Mutating a minibinder against a Flavobacteriaceae sorting-domain protein

A phenylalanine sits between two acidic residues at one edge of the binding site, beside strands that mix aliphatic and charged side chains. The site belongs to a secretion system C-terminal sorting domain-containing protein from Flavobacteriaceae, the target of a 68-residue minibinder. All structures and binding effects here are computed estimates, which experiments would have to confirm.

Target: MKTLFKNILVLAVMLGTYTSYANATLEVLPTFNKVKKGSSISVTDALGKVVFSGLINYDGNISRLYDFSQLEDGIYIIEVNKDFEIYINTVEVKNNNVNFLNHKSEKIFKPVFRVEKDKVLISKLALDASDMKIELYFGNELIHSETVKGNGVLNRTYKLDHNISGEYTAIVRSNDRVFIKNFKI

Starting binder: MKKKKKRYKFQKRDGEVEYFDDLEDFVKAWFEYAGILPFYDEDSKEFYFYDDEDYDWGYAEIIEEEEE

Computed backbone of the complex, before any changes:
């Protein structure tokens, strides 16, 4: 009785492991694996909890920063925040193996803010035809609001009164995300 | 009806010129050069570096070519 169960268990394990390896290793490296100093990363579990985040202080491969294979088994979202892009991948960790569940990295383009004297410049590369919902605040007072739509490069320049000093906030809502720039004039 | 292919001609300071077939590749090169995204004028089909002073730091234009 015991010998028969033992032989059946061994056979099932051998069949499972053989069939899964041939496809799992193909094209594992997504384009976001190359990172630039100044980028940031976040790793979020299936419940939406951030389990790792950090700034990247080197150029090279993201795998040098964090060993994803050491995560508990489960589904994770990995975001790499670059200059004007966010790369998003969904991975499965199973038995210390990392599988990318999406064929390519998903990518969104984020707005870029620049403050020059009494101006705030907001731009986005909207290749996904996403819009920008822009709000400008002085202190807690909303002083301007608009939605910028289009495809390609979207831009707005806002000239503020340089004779009125104080705390300003620019908020852009795009791709179901919120981007915030605090500044003083 | 023949389709036209867009190219991006990026002219930098000192007259250096680069060509890109893809808007994303052009914008990446621009950002590396200028530290900000280009500003686009729909009427002129030109990209420029916005600031308070008129600088010839660079500009770019869309060139339409027939597809081969």
């Amino acid at each position: 009785m015991k010998t028969l169960f033992k032989n059946i268990l061994v056979l099932a394990v051998m069949l499972g492991t053989y069939t899964s390896y041939a496809n799992a290793t193909l094209e594992v490296l997504p384009t976001f694996n190359k990172v630039k100093k100044g980028s940031s990363i976040s790793v979020t579990d299936a419940l939406g909890k951030v389990v790792f985040s950090g700034l990247i202080n080197y150029d090279g491969n993201i795998s040098r920063l964090y060993d994803f294979s050491q995560l508990e088994d489960g589904i994770y979202i990995i975001e790499v925040n670059k200059d004007f892009e966010i790369y998003i991948n969904t991975v499965e960790v199973k038995n210390n193996n990392v599988n990318f569940l999406n064929h390519k990295s998903e990518k969104i383009f984020k707005p870029v803010f620049r403050v020059e004297k009494d101006k705030v410049l907001i731009s986005k590369l909207a290749l996904d035809a996403s819009d920008m919902k822009i709000e400008l605040y002085f202190g807690n007072e909303l002083i301007h609001s608009e939605t910028v739509k289009g495809n390609g490069v979207l831009n707005r320049t806002y000239k503020l009164d340089h004779n009125i000093s104080g705390e300003y906030t620019a908020i852009v809502r795009s791709n179901d995300r919120v981007f915030i720039k605090n500044f003083k004039i | 009806m023949k389709k036209k292919k867009k190219r991006y001609k990026f002219q930098k300071r000192d007259g250096e010129v680069e060509y890109f077939d893809d808007l994303e590749d052009f914008v990446k090169a621009w950002f590396e050069y200028a530290g900000i995204l280009p500003f686009y004028d729909e009427d002129s089909k030109e990209f420029y570096f916005y600031d308070d002073e008129d600088y010839d730091w660079g500009y770019a234009e869309i060139i339409e070519e027939e597809e081969e």

Each round mutates the best design so far, the incumbent, and is compared with it. Mutations always belong to the binder, and the residues they contact belong to the target.

1. E24N/V27F/K28R alters the first helix, where E24 forms a salt bridge with target K107, V27 rests on F84 and L125, and K28 pairs with E85. If we introduce these mutations, predicted binding is much looser. No reliable pose emerges. A lost charge and a bulky ring at a small side chain's position are both plausible causes.

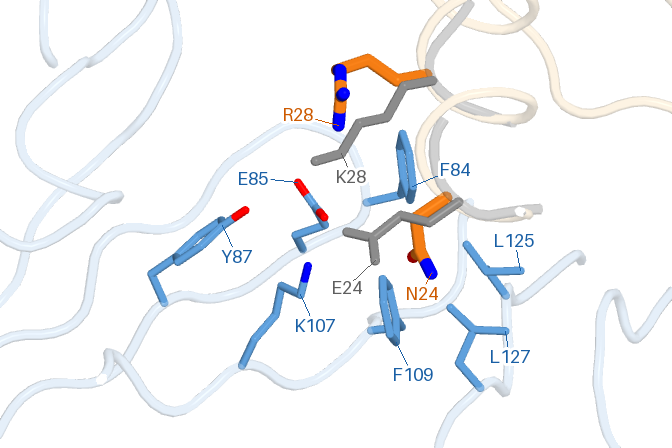
E24N and K28R, overlaid on the earlier pose near target F84, E85 and K107, with old side chains gray, new ones orange and target residues blue. These views use one predicted model apiece and draw its polar contacts as dashes; only those that persist from model to model count as bonds in the text.

2. L23I/V27E/P38A replaces two helix residues that share target L125, plus a proline that grazes S123, V153 and N155. This binder is predicted to hold the target far more loosely. The model cannot place it confidently, perhaps because E27 brings a charge to a hydrophobic patch.

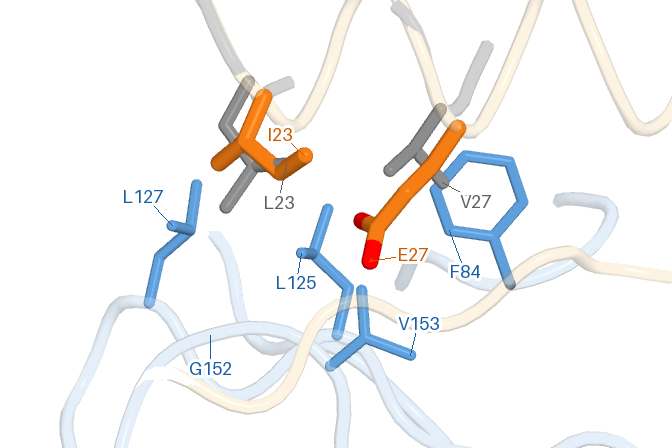
V27E and L23I, overlaid on the earlier pose near target F84, L125 and L127.

3. F31L/D52N removes a ring lying against target D83, F84 and V112, and a salt bridge to K119. If these mutations are made, the binder is expected to bind worse. L31 reaches only F84 and N52 has no lasting contact, so either loss could be responsible.

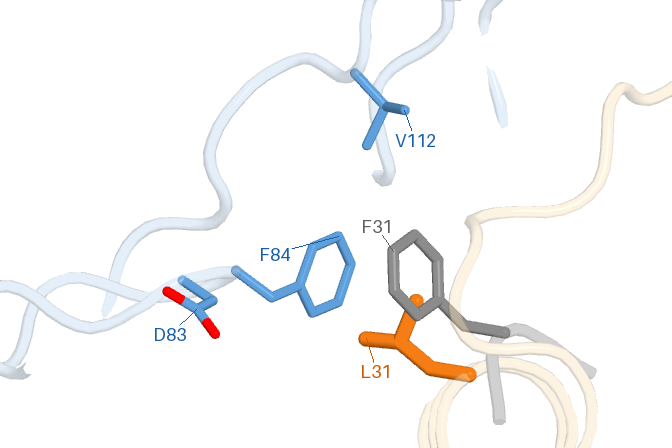
F31L with target D83, F84 and V112.

4. F31Y/I36T/D51E changes the same ring, an isoleucine against target R114 and L121, and an aspartate that brushes E116. Under these mutations, the modelled interface becomes stronger, and the variant is the new incumbent. Y31 keeps D83 and F84, T36 keeps R114, and E51 has no steady partner, while binder Y40 gains V153. Added hydroxyls may suit the charged neighbors, but no mutation can be credited alone.

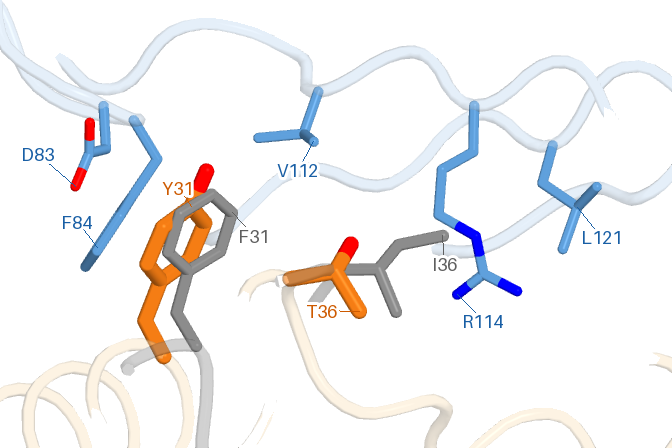
F31Y and I36T with target D83, F84, V112, R114 and L121.

5. In L23I/E32G/L37H, L23 starts against target L125, L127 and G152, E32 has no steady contact, and L37 nestles among F84, V112, S123 and K124. The variant shows much poorer predicted binding. It has no dependable pose. Histidine may be too polar for that niche, and glycine may loosen the helix.

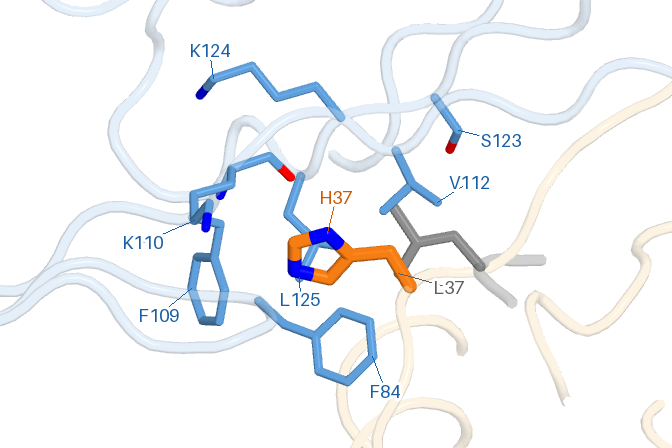
L37H with target F84, V112, S123, K124 and L125.

6. P38G/F47N replaces a proline skimming target V153 and N155 and a phenylalanine packed on V153. With both introduced, we see looser predicted binding. N47 loses that packing and the pose shifts, drawing binder L23 off L127. Extra loop flexibility and lost hydrophobic surface probably outweigh a new backbone hydrogen bond from binder A34 to R114.

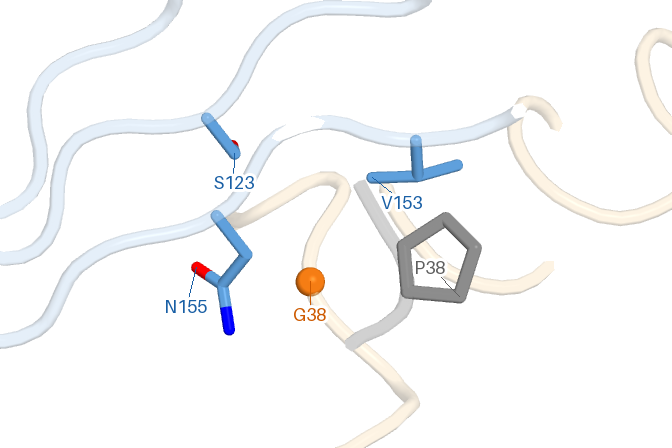
P38G with target S123, V153 and N155.

7. L37F/F39A/F49M changes the leucine beside target F84, a ring on L121 and N155, and another that grazes R114. The result is predicted to bind more loosely. F37 adds L125 to its neighbors and M49 still grazes R114, but A39 retains only a faint touch on N155. Uncovering L121 is a likely cost.

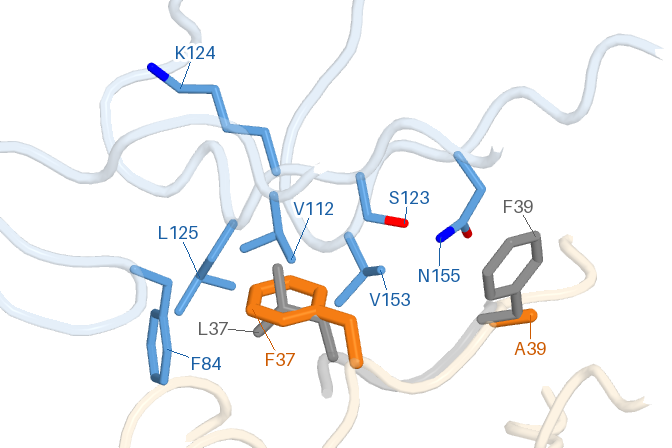
L37F and F39A with target F84, V112, L125 and N155.

8. V27L/Y40H/F47V alters the valine on target F84 and L125 and two rings on V153; the backbone of Y40 also hydrogen-bonds to N155. If these mutations are made, binding is expected to be far worse. L27 now reaches V153, but H40 loses the hydrogen bond and V47 loses contact. Binder L23 also leaves L125, suggesting that the longer L27 displaces the helix.

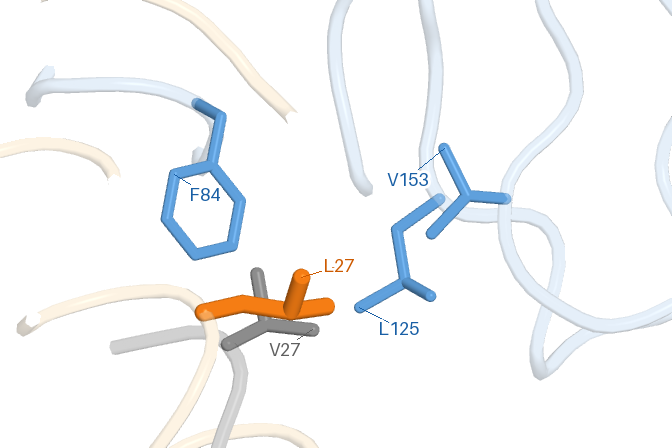
V27L with target F84, L125 and V153.

9. Q11V/D14N/E32K changes three residues without steady target contacts. Under these mutations, the predicted interface strengthens, and the variant becomes the incumbent. The new side chains also lack lasting partners, although the backbone of binder Y50 gains a hydrogen bond to R114. Valine's preference for strands or the reduced negative charge might help; the contacts offer little explanation.

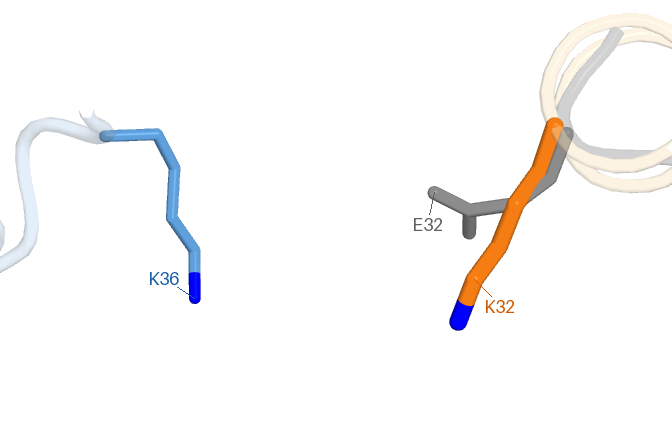
E32K with target K36.

10. F47V/D52N replaces the ring on target V153 and the aspartate paired with K119. The variant shows much poorer computed binding. V47 makes no steady contact, N52 merely brushes E116, and binder Y40 slips off V153 too. F47 may therefore help support neighboring contacts, though the lost salt bridge confounds this reading.

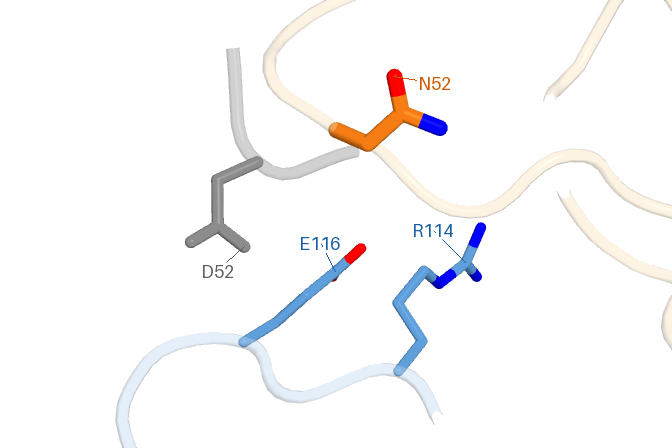
D52N near target R114 and E116, with the old binder overlaid on the new pose.

11. S44K/Y50P changes a serine with no steady contact and a tyrosine that lies on target K119, L121 and T157 and bonds through its backbone to R114. If we introduce the pair, predicted binding tightens, giving a new incumbent. K44 has no steady partner, P50 keeps only L121, and binder D52 loses its salt bridge. However, binder T36 now hydrogen-bonds to R114 and F39 gains I122. Proline may hold the loop in a better-fitting shape.

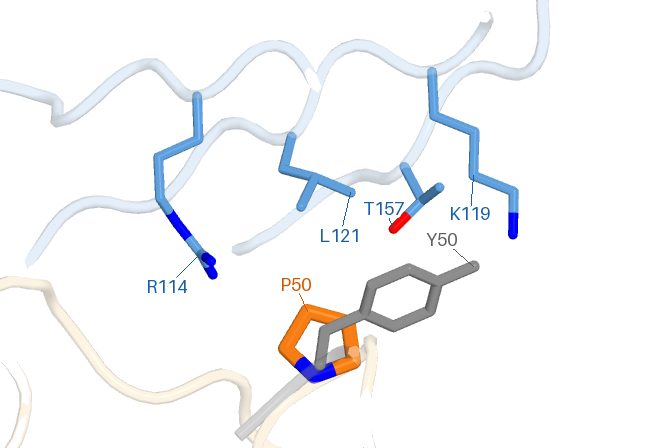
Y50P with target R114, K119, L121 and T157.

12. K28V/F47M replaces a lysine that lies along target F84 and pairs with E85, and the ring on V153. This binder is predicted to hold the target more loosely. M47 preserves the V153 contact, whereas V28 hardly reaches F84 and cannot form the salt bridge. The lysine seems the more important loss.

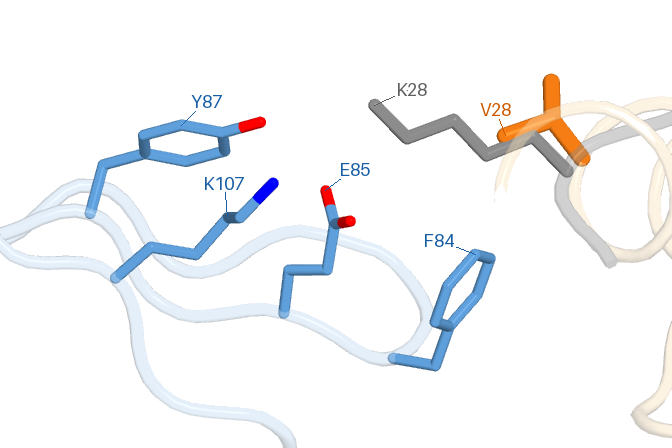
K28V with target F84, E85, Y87 and K107.

13. E24K/L37F/E51D changes the partner of target K107, the leucine beside F84, and E51, which in the incumbent forms a salt bridge with R114 and lies against E116 and L121. If these mutations are made, binding is expected to be far worse. K24 pairs with E85 but faces the like charge of K107, and the shorter D51 trades R114 for K119. F37 gains L125 and V153, yet binder Y31 leaves F84, which suggests crowding.

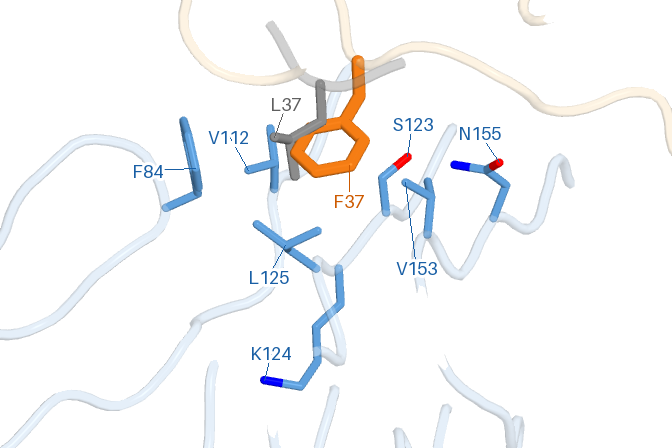
L37F with target F84, V112, S123, L125 and V153.

14. L23T/E51K replaces the leucine on target L125, L127 and G152 and the glutamate paired with R114. Under these mutations, the modelled interface becomes much weaker. T23 retains only L127, K51 has no steady contact, and binder T36 loses its hydrogen bond to R114. Threonine is probably too short and polar for this patch, and lysine may be repelled by the arginine.

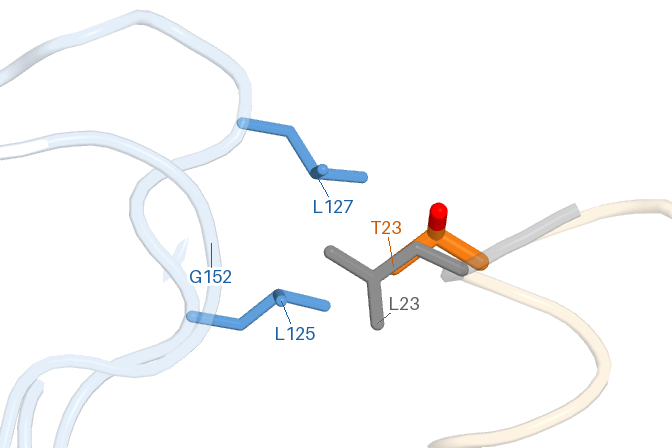
L23T with target L125, L127 and G152.

15. Y31F/E51K/E67A changes the ring on target D83 and F84, the partner of R114, and a tail residue without steady contacts. The variant shows poorer predicted binding. F31 keeps both neighbors and A67 stays free. K51 pairs with E116, but both the salt bridge and binder T36's hydrogen bond to R114 disappear, suggesting that R114 is the more valuable partner.

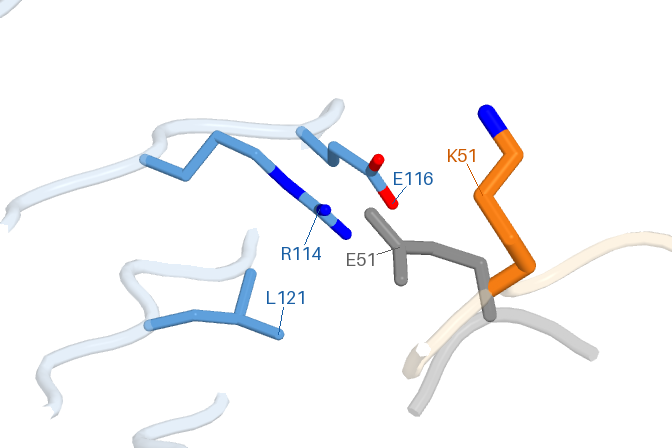
E51K with target R114, E116 and L121.

16. E24D/F39Y/E51Q alters the partners of target K107 and R114, and a ring spanning L121, I122, S123, N155 and R156. With these introduced, we see much looser predicted binding. No convincing pose remains. Shortening one acid, neutralizing another and adding a hydroxyl to a closely surrounded ring could each contribute.

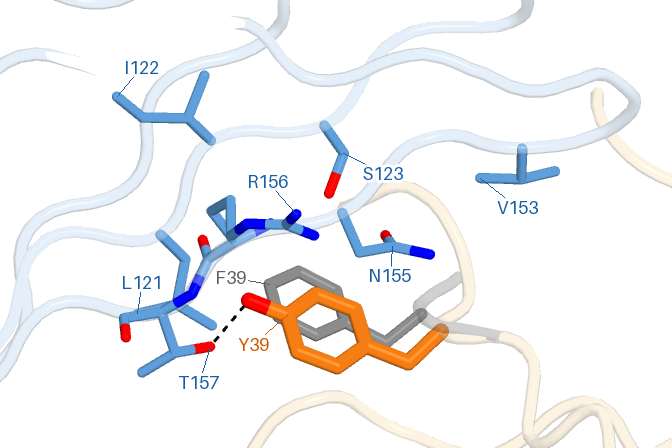
F39Y with target L121, I122, S123, N155 and R156.

17. K28W/T36E/L37Q replaces the partner of target E85, the threonine bonded to R114, and the leucine between F84 and V112. The binder is predicted to hold the target far more loosely. Its placement becomes uncertain. Glutamate could in principle pair with R114, but bulk at 28 and polarity at 37 may outweigh any benefit.

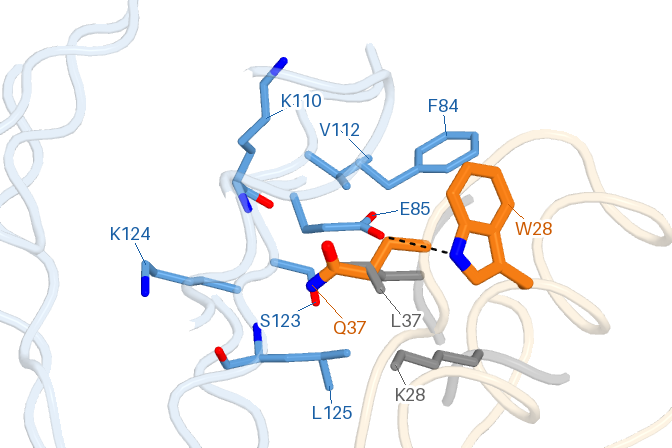
L37Q and K28W with target F84, E85, V112 and L125.

18. L37N/P38D/E51P changes that same leucine, the proline grazing target S123 and V153, and the partner of R114. If these mutations are made, binding is expected to be far worse. The model finds no trustworthy pose. Asparagine probably suits the hydrophobic niche poorly, and proline cannot supply a salt bridge.

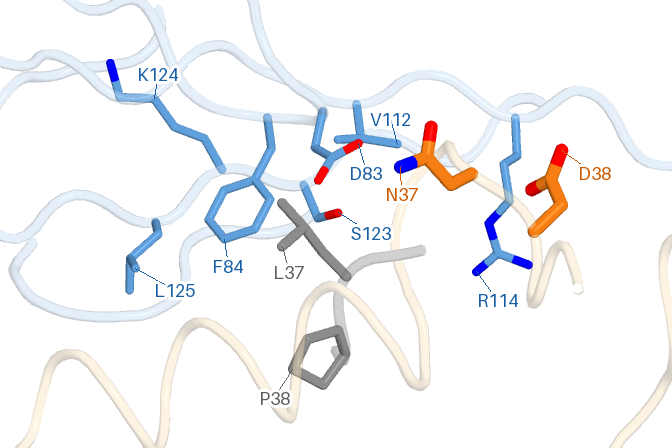
L37N and P38D, overlaid on the earlier pose near target F84, V112 and S123.

The best design is the incumbent from round 11, carrying Q11V/D14N/F31Y/E32K/I36T/S44K/Y50P/D51E. Its interface is modelled with confidence, and its predicted binding is far better than that of the starting binder.

Final binder: MKKKKKRYKFVKRNGEVEYFDDLEDFVKAWYKYAGTLPFYDEDKKEFYFPEDEDYDWGYAEIIEEEEE

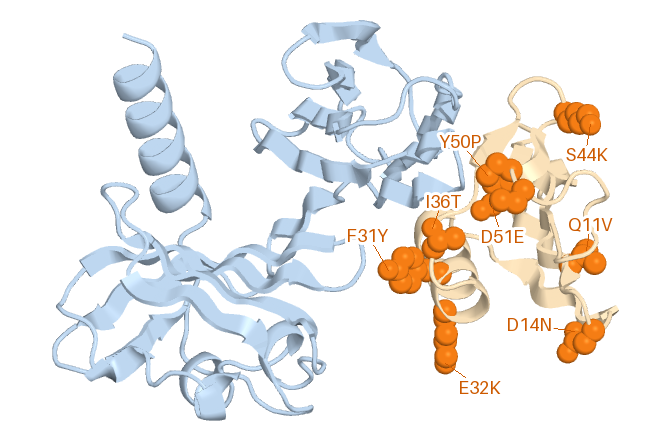
The final complex, with the target pale blue, the binder pale orange and side chains that differ from the start as orange spheres.

Because every round combines mutations, the preferences of single positions are inferences. The predictions favor closely fitted aliphatic side chains on the target's hydrophobic patch: binder L23 on L125 and L127, V27 on F84 and L125, and L37 between F84 and V112. They favor aromatic rings around these, with binder Y31 on D83 and F84, F39 across L121 and N155, and Y40 and F47 on V153. Prolines at binder positions 38 and 50 may keep the loops in shape.

Among the polar contacts, the predictions favor long, complementary charges: binder E24 for target K107, K28 for E85, and E51 for R114, which also hydrogen-bonds to binder T36. They argue against polar or bulkier side chains at 23, 27 and 37, against trimming the rings at 31, 39 and 47, and against shortening, neutralizing or reversing the charges at 24, 28 and 51.